Sequence variants of a minibinder against a Bacteroidota response regulator

The target was a response regulator from Bacteroidota, and the sequence used may be just one domain of the protein.

Target sequence: MTIFLTDDDSDDCMLFSEALRESHSDVSLNVTTDGVKLMEMLHEMPPSPPMVLFLDLNMPRKNGFECLDEIRKSPNLKDIPIIIFSTSSNTDIIDRTYSQGANYFISKPNSFVLLKKAIEHILSFDSTQLNKKPLREKYVINVA

Starting binder, 87 residues: MTVREIAREARRRIRAMERGEVRPAQVQFATARTVRAARQLRRHGQRRLAQRLYRRYKRAVLRAGGFASPLDERLVRELFRRWEAAQ

Computed backbone of the complex, before any changes:
């Protein structure tokens, strides 16, 4: 299993990396810090399953909404499992990302314990759960 | 986002820490967000303000001393080290 994380905040990336190492030290992590770098990497080295992308929405140059749209429209990338991982969680954002084809939505936790729970929850999914488009009522994952 | 708005958010987080309103389990993310605001102020040419707010926040964290675990304390101290190394 390889986890991809795209997030422009290096401290958020460090905390995510530490939470993953605490829970699943044998899982590979690949980090990109903006949407342009993400798209370059995906086109240059399309990831092999099993994999999952945690995608931040608010990034400079190319935001997460743009990345999601481009990924879903690309024949080679369209089936990548995408977890929206954002501090912004109002209904409009959740509905928009669902309609754009994200697999799940997680509000960024406000504690390290909850961050670990979010990662553990996603990694407990089998490939069927990760790759399916869920029903809208199952789209938002609450880790509290 | 303006310098005024960034500074207001940073002061809000600092005051919450000083008043004991940040639970031990939330200190890592509260720290990450406060340090982010300080970095944004520095990028807007406000180096002295960024440093003053950072030192005030760090003092509040260390005075409170309420970490949920030794790992949490290590992560918060690493966030401080990373900001300081970028000076």
């Amino acid at each position: 299993m390889t986890i991809f994380l795209t997030d422009d905040d290096s401290d958020d990336c460090m905390l995510f990396s530490e939470a993953l190492r605490e829970s699943h030290s044998d899982v590979s992590l690949n980090v990109t810090t903006d949407g342009v770098k993400l798209m370059e990497m995906l086109h240059e080295m399309p990831p092999s399953p099993p994999m999952v992308l945690f995608l931040d929405l608010n990034m400079p140059r190319k935001n997460g909404f743009e990345c999601l749209d481009e990924i879903r429209k690309s024949p080679n990338l369209k089936d990548i499992p995408i977890i929206i991982f954002s501090t912004s969680s109002n209904t409009d954002i959740i509905d928009r990302t669902y309609s754009q084809g994200a697999n799940y939505f997680i509000s960024k936790p406000n504690s390290f314990v909850l961050l670990k729970k979010a990662i553990e929850h996603i990694l407990s999914f089998d490939s069927t759960q990760l790759n399916k488009k869920p029903l809208r009522e199952k789209y938002v994952i609450n880790v509290a | 986002m303006t310098v005024r708005e960034i500074a207001r958010e940073a002061r809000r987080r600092i005051r919450a820490m000083e008043r004991g309103e940040v639970r031990p389990a939330q200190v890592q993310f509260a720290t990450a967000r406060t340090v982010r605001a300080a970095r944004q102020l520095r990028r807007h040419g406000q180096r002295r303000l960024a440093q003053r707010l950072y030192r005030r926040y760090k003092r509040a964290v260390l005075r409170a001393g309420g970490f949920a675990s030794p790992l949490d304390e290590r992560l918060v101290r690493e966030l401080f080290r990373r900001w300081e190394a970028a000076q």

The site on the target had an acidic stretch made of Asp8, Asp9, Asp11 and Asp12, with Ser10 in its middle. Beside it, a helix presented the nonpolar Met14 and Leu15, followed by Glu18 and Glu22. A loop from Lys108 to Ser111 led into another helix at Phe112 and completed the surface. The binder faced this site with its second helix, which included positions 25 to 39, and its fourth, which included positions 71 to 82.

Each step was compared with the parent sequence, meaning the best design up to that point. All structures and effects on binding were computed predictions, not measurements.

Step 1. Under p.Ala25Val/p.Leu79Ser, the predicted affinity moved sharply downward. In the parent sequence, binder Ala25 only grazed target Asn110, Ser111 and Phe112, while Leu79 on the fourth helix rested against target Asp11 and Met14. The variant could not be placed reliably on the target. A small, polar serine may have given up useful packing, or the branched valine may have crowded its neighbours, but the two effects could not be separated. Neither mutation was kept.

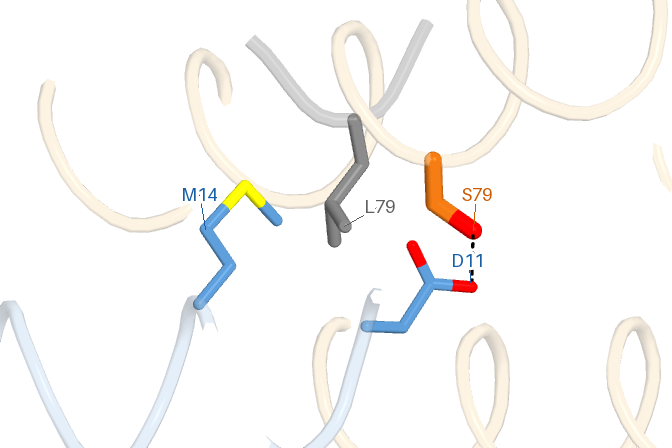
Binder p.Leu79Ser beside target Asp11 and Met14, with the old side chain in gray, the new one in orange and target residues in blue. Throughout, dashed lines are the polar contacts of just the one model drawn; the text follows the consensus of the predictions, so the two can differ.

Step 2. The change p.Phe29Leu/p.Arg36Ala was predicted to be strongly destabilizing for binding. On the binder's second helix, Phe29 had lain against target Leu15, Asn110, Ser111 and Leu115, and Arg36 had formed a salt bridge with target Asp9. No dependable binding geometry emerged for the variant. Shrinking a nonpolar contact and removing a charge pair together may have been too much for this parent, though neither mutation could be blamed individually. Both were dropped.

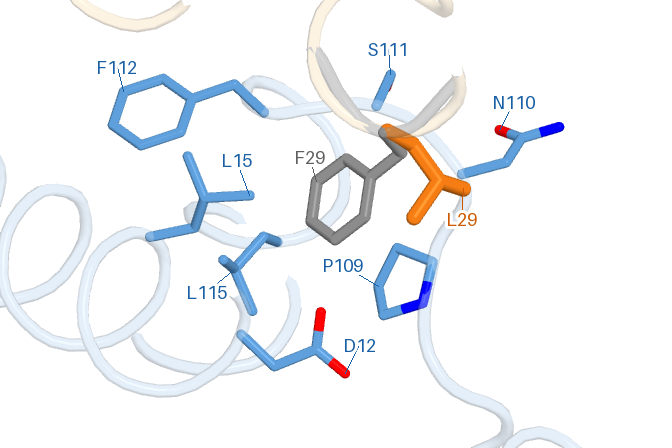
Binder p.Phe29Leu, overlaid on the earlier design's pose, among target residues including Leu15, Asn110, Ser111 and Leu115.

Step 3. The computed verdict on p.Arg39Lys was greatly improved binding. Binder Arg39, on the second helix, had formed salt bridges with target Asp9 and Asp11, and lysine kept the same partners. Its more compact charged group may have fitted better between these carboxylates, but the contacts alone did not explain so large a gain. This variant became the parent sequence.

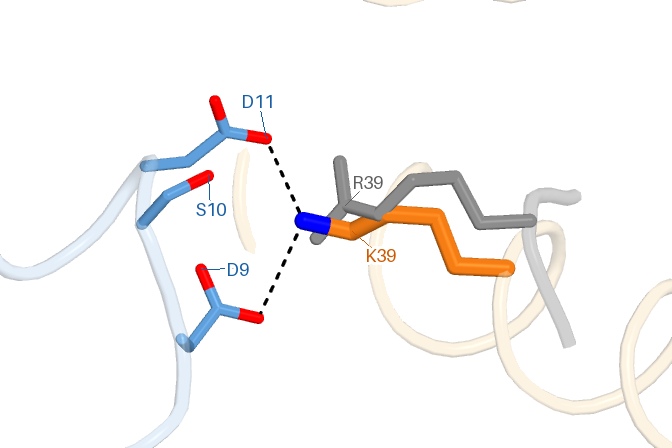
Binder p.Arg39Lys with target Asp9, Ser10 and Asp11.

Step 4. In the prediction, p.Arg33His seemed to hurt binding. In this parent, Arg33 on the binder's second helix donated a hydrogen bond to the backbone of target Pro109. Histidine made no lasting contact, and binder Gln26 also lost its packing against target Asn110. Being shorter and mostly uncharged, histidine probably could neither reach the loop nor complement the nearby acids. Arg33 stayed.

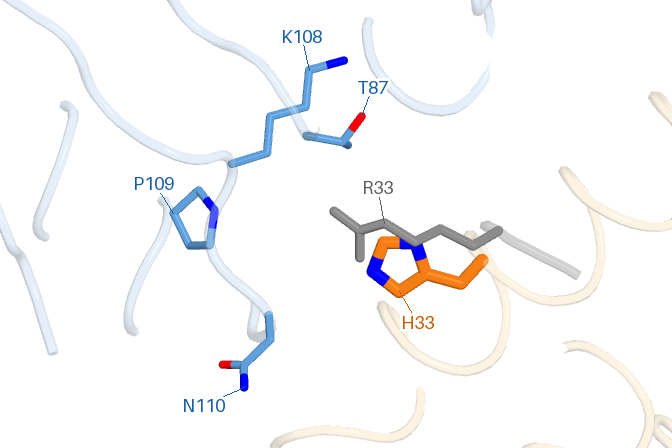
Binder p.Arg33His with target Thr87, Lys108, Pro109 and Asn110.

Step 5. With p.Leu75Lys, the binder was expected to bind the target far worse. Leu75, on its fourth helix, had nestled among target Leu15, Glu18 and Phe112, and the lysine variant had no convincing placement. Glu18 might look like a partner for lysine, but the other neighbours were nonpolar, so the likely cost was a charge partly buried in a hydrophobic patch. Leu75 was retained.

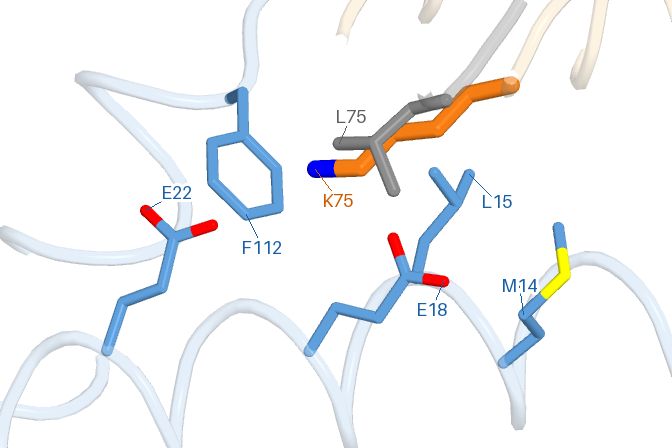
Binder p.Leu75Lys with target Met14, Leu15, Glu18, Glu22 and Phe112.

Step 6. The outcome of p.Gln28Val was a large predicted gain in binding. Gln28, on the binder's second helix, had leaned on target Phe112, whereas valine packed against target Leu15. A compact hydrocarbon plausibly suited this patch better than a flexible amide, which pays a price for leaving water unless it finds hydrogen bonds. Val28 joined Lys39 in the parent sequence.

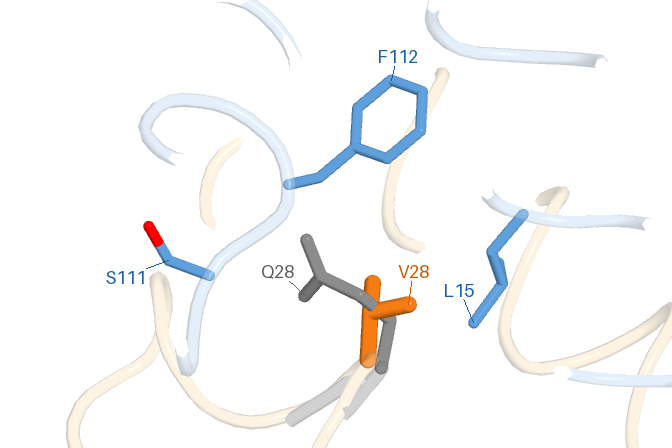
Binder p.Gln28Val with target Leu15, Ser111 and Phe112.

Step 7. Under p.Arg82Glu, the modelled affinity fell steeply. Binder Arg82, on the fourth helix, had hydrogen bonded to the side chain and backbone of target Ser10, paired with Asp11 and lain against Met14. The variant gave no trustworthy complex. Glutamate could not donate those hydrogen bonds, and its negative charge was presumably repelled by the acidic stretch. The mutation was discarded.

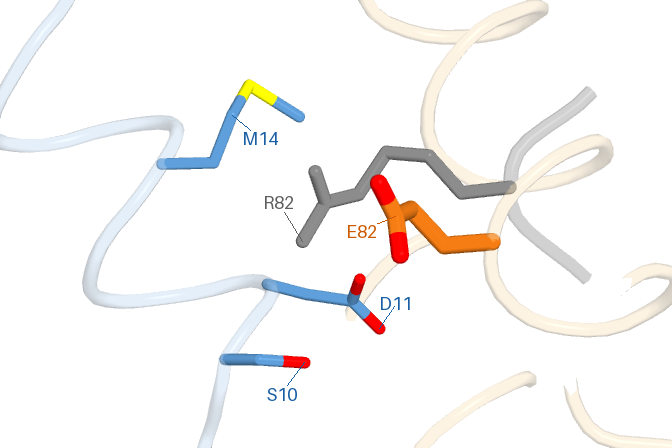
Binder p.Arg82Glu with target Ser10, Asp11 and Met14.

Step 8. The change p.Gln26His/p.Leu79His was computed to be strongly destabilizing for binding. Binder His26 packed against target Asn110, which Gln26 had only brushed in this parent. Binder His79 kept leucine's contacts with target Asp11 and Met14 and added Leu15. Elsewhere, binder Glu78 gained contact with target Met14, and binder Arg33 traded a salt bridge to target Asp12 for a hydrogen bond to the Pro109 backbone. That lost bridge, or a polar ring in place of leucine, may have outweighed the added packing, although neither mutation was tested alone. The parent sequence stood.

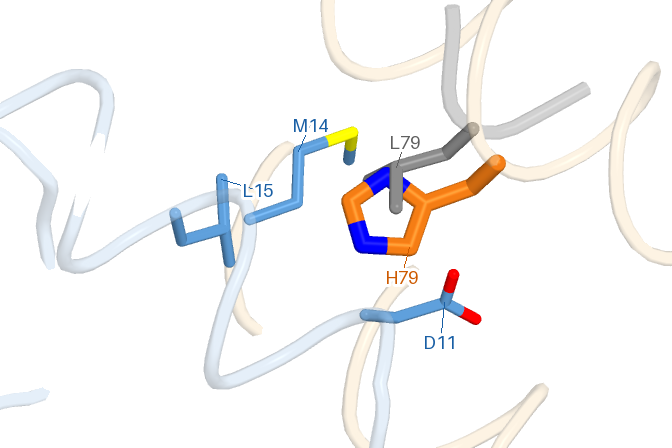
Binder p.Leu79His with target Asp11, Met14 and Leu15.

Step 9. The predicted verdict on p.Phe29Tyr was essentially unchanged binding. Binder Phe29 now touched target Leu15, Asn110, Ser111, Phe112 and Leu115, and tyrosine kept these apart from Phe112. The added hydroxyl found no hydrogen bond on the target and seemed to be merely tolerated. It was not carried forward.

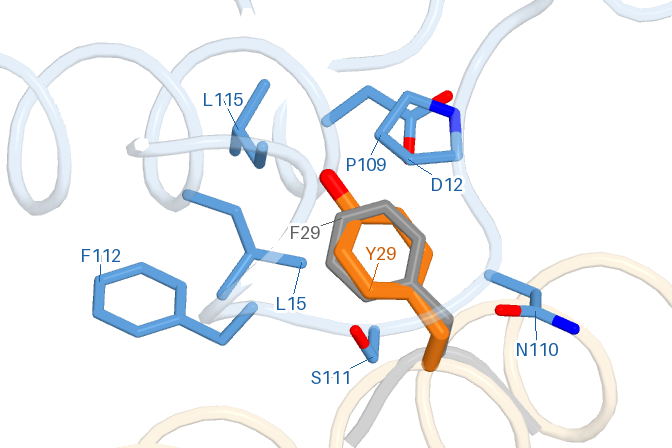
Binder p.Phe29Tyr among target residues including Leu15, Asn110, Ser111, Phe112 and Leu115.

Step 10. As modelled, p.Leu79Tyr seemed to hurt binding badly. Tyrosine preserved the packing against target Asp11 and Met14 and added a hydrogen bond to the Asp11 backbone, while binder Phe29 gained contact with target Pro109. These contacts did not account for the loss. One possibility was that the bulky ring kept the fourth helix from seating as well as it did with leucine. Leu79 remained.

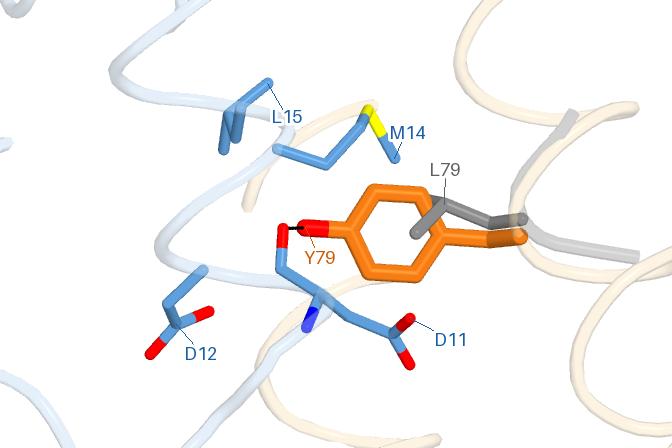
Binder p.Leu79Tyr with target Asp11, Asp12, Met14 and Leu15.

Step 11. With p.Phe29Leu/p.Asp72Glu, the binder was predicted to bind the target better. Leu29 held on to target Asn110, Ser111 and Phe112 but no longer reached Leu15 or Leu115. On the binder's fourth helix, Glu72 packed against target Phe112, which the shorter aspartate had scarcely reached. The extra methylene may have helped, but the gain belonged to the pair, and both entered the parent sequence. Leu29 had also appeared in step 2, so the same mutation could feature in a loss or a gain depending on the surrounding sequence.

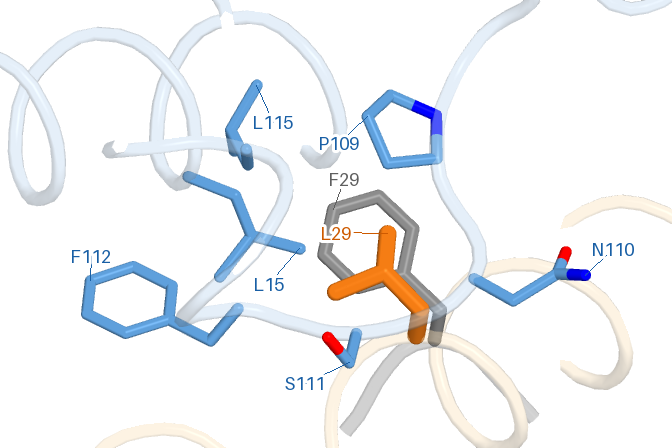
Binder p.Phe29Leu with target Leu15, Pro109, Asn110, Ser111, Phe112 and Leu115.

Step 12. The outcome of p.Arg36Leu was no real change in predicted binding. In this parent, binder Arg36 formed salt bridges with target Asp8, Asp9 and Asp12, while leucine simply rested against Asp9. Surface salt bridges often yield little net benefit because their charges must shed water, which may be why packing could stand in for them. The parent sequence kept Arg36.

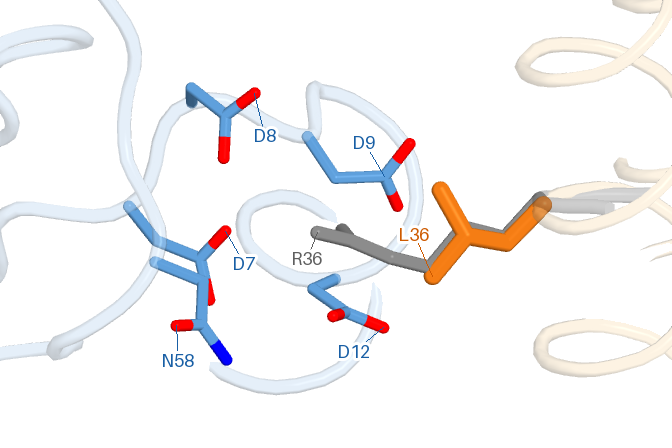
Binder p.Arg36Leu with target Asp7, Asp8, Asp9, Asp12 and Asn58.

Step 13. Under p.Arg82Lys, the computed affinity hardly moved. Lysine lost the hydrogen bond to the backbone of target Ser10 but kept the one to its side chain, along with the Asp11 salt bridge and the Met14 packing. It also packed against Asp11. Together with step 7, this suggested that a long, positive side chain mattered more here than arginine specifically. Arg82 was left in place.

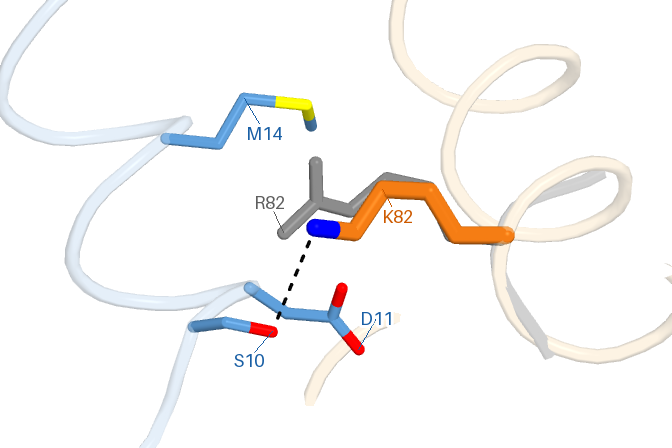
Binder p.Arg82Lys with target Ser10, Asp11 and Met14.

Step 14. The change p.Ala25Ser/p.Leu29His was predicted to be about neutral for binding. Binder Ser25, like alanine, only skimmed target Ser111 and Phe112. Binder His29 retained leucine's contacts, reached target Leu115 and hydrogen bonded to the Phe112 backbone. The new bond may only have repaid the cost of taking a polar ring out of water. Neither mutation was adopted.

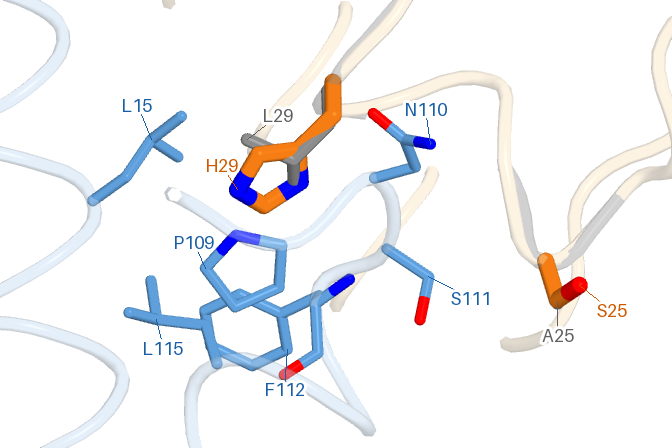
Binder p.Ala25Ser/p.Leu29His among target residues including Asn110, Ser111, Phe112 and Leu115.

Step 15. The modelled verdict on p.Lys39Tyr/p.Leu79Met was reduced binding. Binder Tyr39 gave up the salt bridges to target Asp9 and Asp11, making only glancing contact with the latter. Binder Met79 stayed against target Asp11 but shifted from Met14 to Leu15. Binder Arg82 also lost its hydrogen bond to the target's Ser10 side chain, while binder Val28 gained contact with target Phe112. The missing charge was a plausible cause, but methionine could have contributed too. Both were dropped.

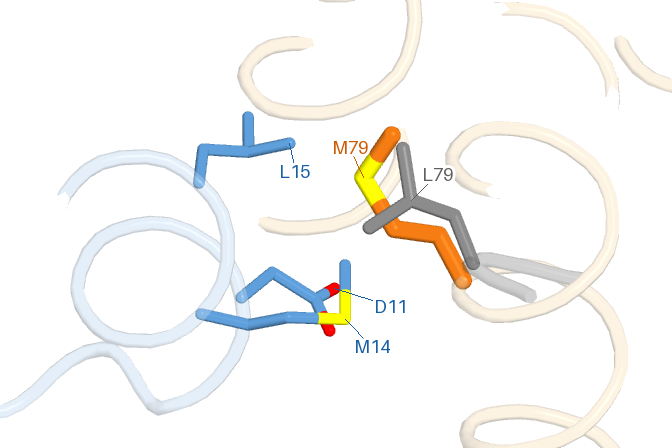
Binder p.Leu79Met with target Asp11, Met14 and Leu15.

Step 16. In the prediction, p.Met17Val seemed neutral for binding. Position 17 lay on the binder's first helix, where neither side chain made a persistent contact with the target. Binder Arg33 picked up a hydrogen bond to the backbone of target Lys108, with no evident benefit. The parent sequence was unchanged.

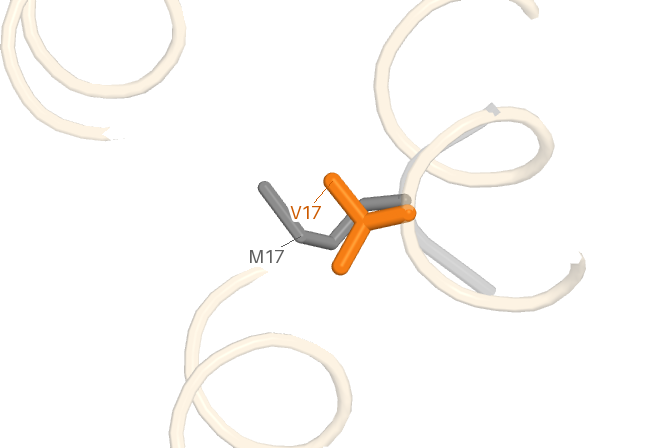
Binder p.Met17Val, with no target residue close enough to be drawn.

The best design overall was the one from step 11. It carried p.Gln28Val/p.Phe29Leu/p.Arg39Lys/p.Asp72Glu, had a confidently modelled interface and was predicted to bind far better than the starting binder.

Final sequence: MTVREIAREARRRIRAMERGEVRPAQVVLATARTVRAAKQLRRHGQRRLAQRLYRRYKRAVLRAGGFASPLEERLVRELFRRWEAAQ

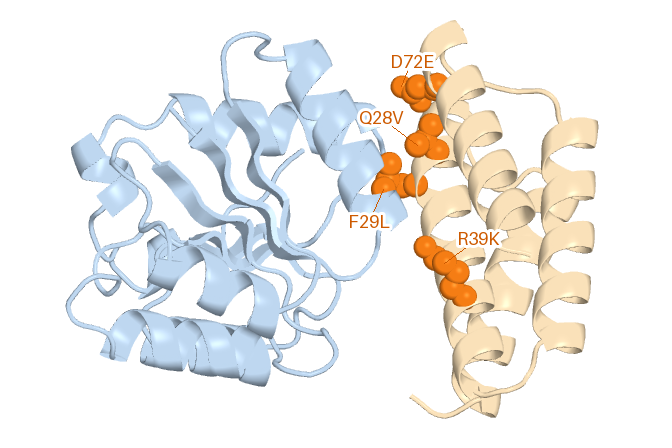
The whole final complex, with the target in pale blue, the binder in pale orange and the side chains that differ from the start as orange spheres.

Taken together, the predictions favored positive side chains facing the target's acidic stretch. Lysine did best at binder position 39, opposite target Asp9 and Asp11. Either arginine or lysine served at 82, and arginine was preferred to histidine at 33. Binder position 36 accepted leucine despite losing its salt bridges, so not every charge pair appeared essential.

Against target Met14, Leu15 and Phe112, the predictions favored aliphatic side chains: valine at binder position 28 and leucine at 75 and 79. Binder position 29 was more permissive, accommodating rings or leucine, and the best design combined Leu29 with Glu72. The things to avoid in the binder were a negative charge at 82, lysine at 75 and tyrosine at 79. Serine, histidine and methionine at 79 also deserved caution, although each lost predicted binding only in company with another mutation. Added contacts did not reliably mean better predicted binding, and matching each side chain's size and charge to its part of the site appeared to matter more.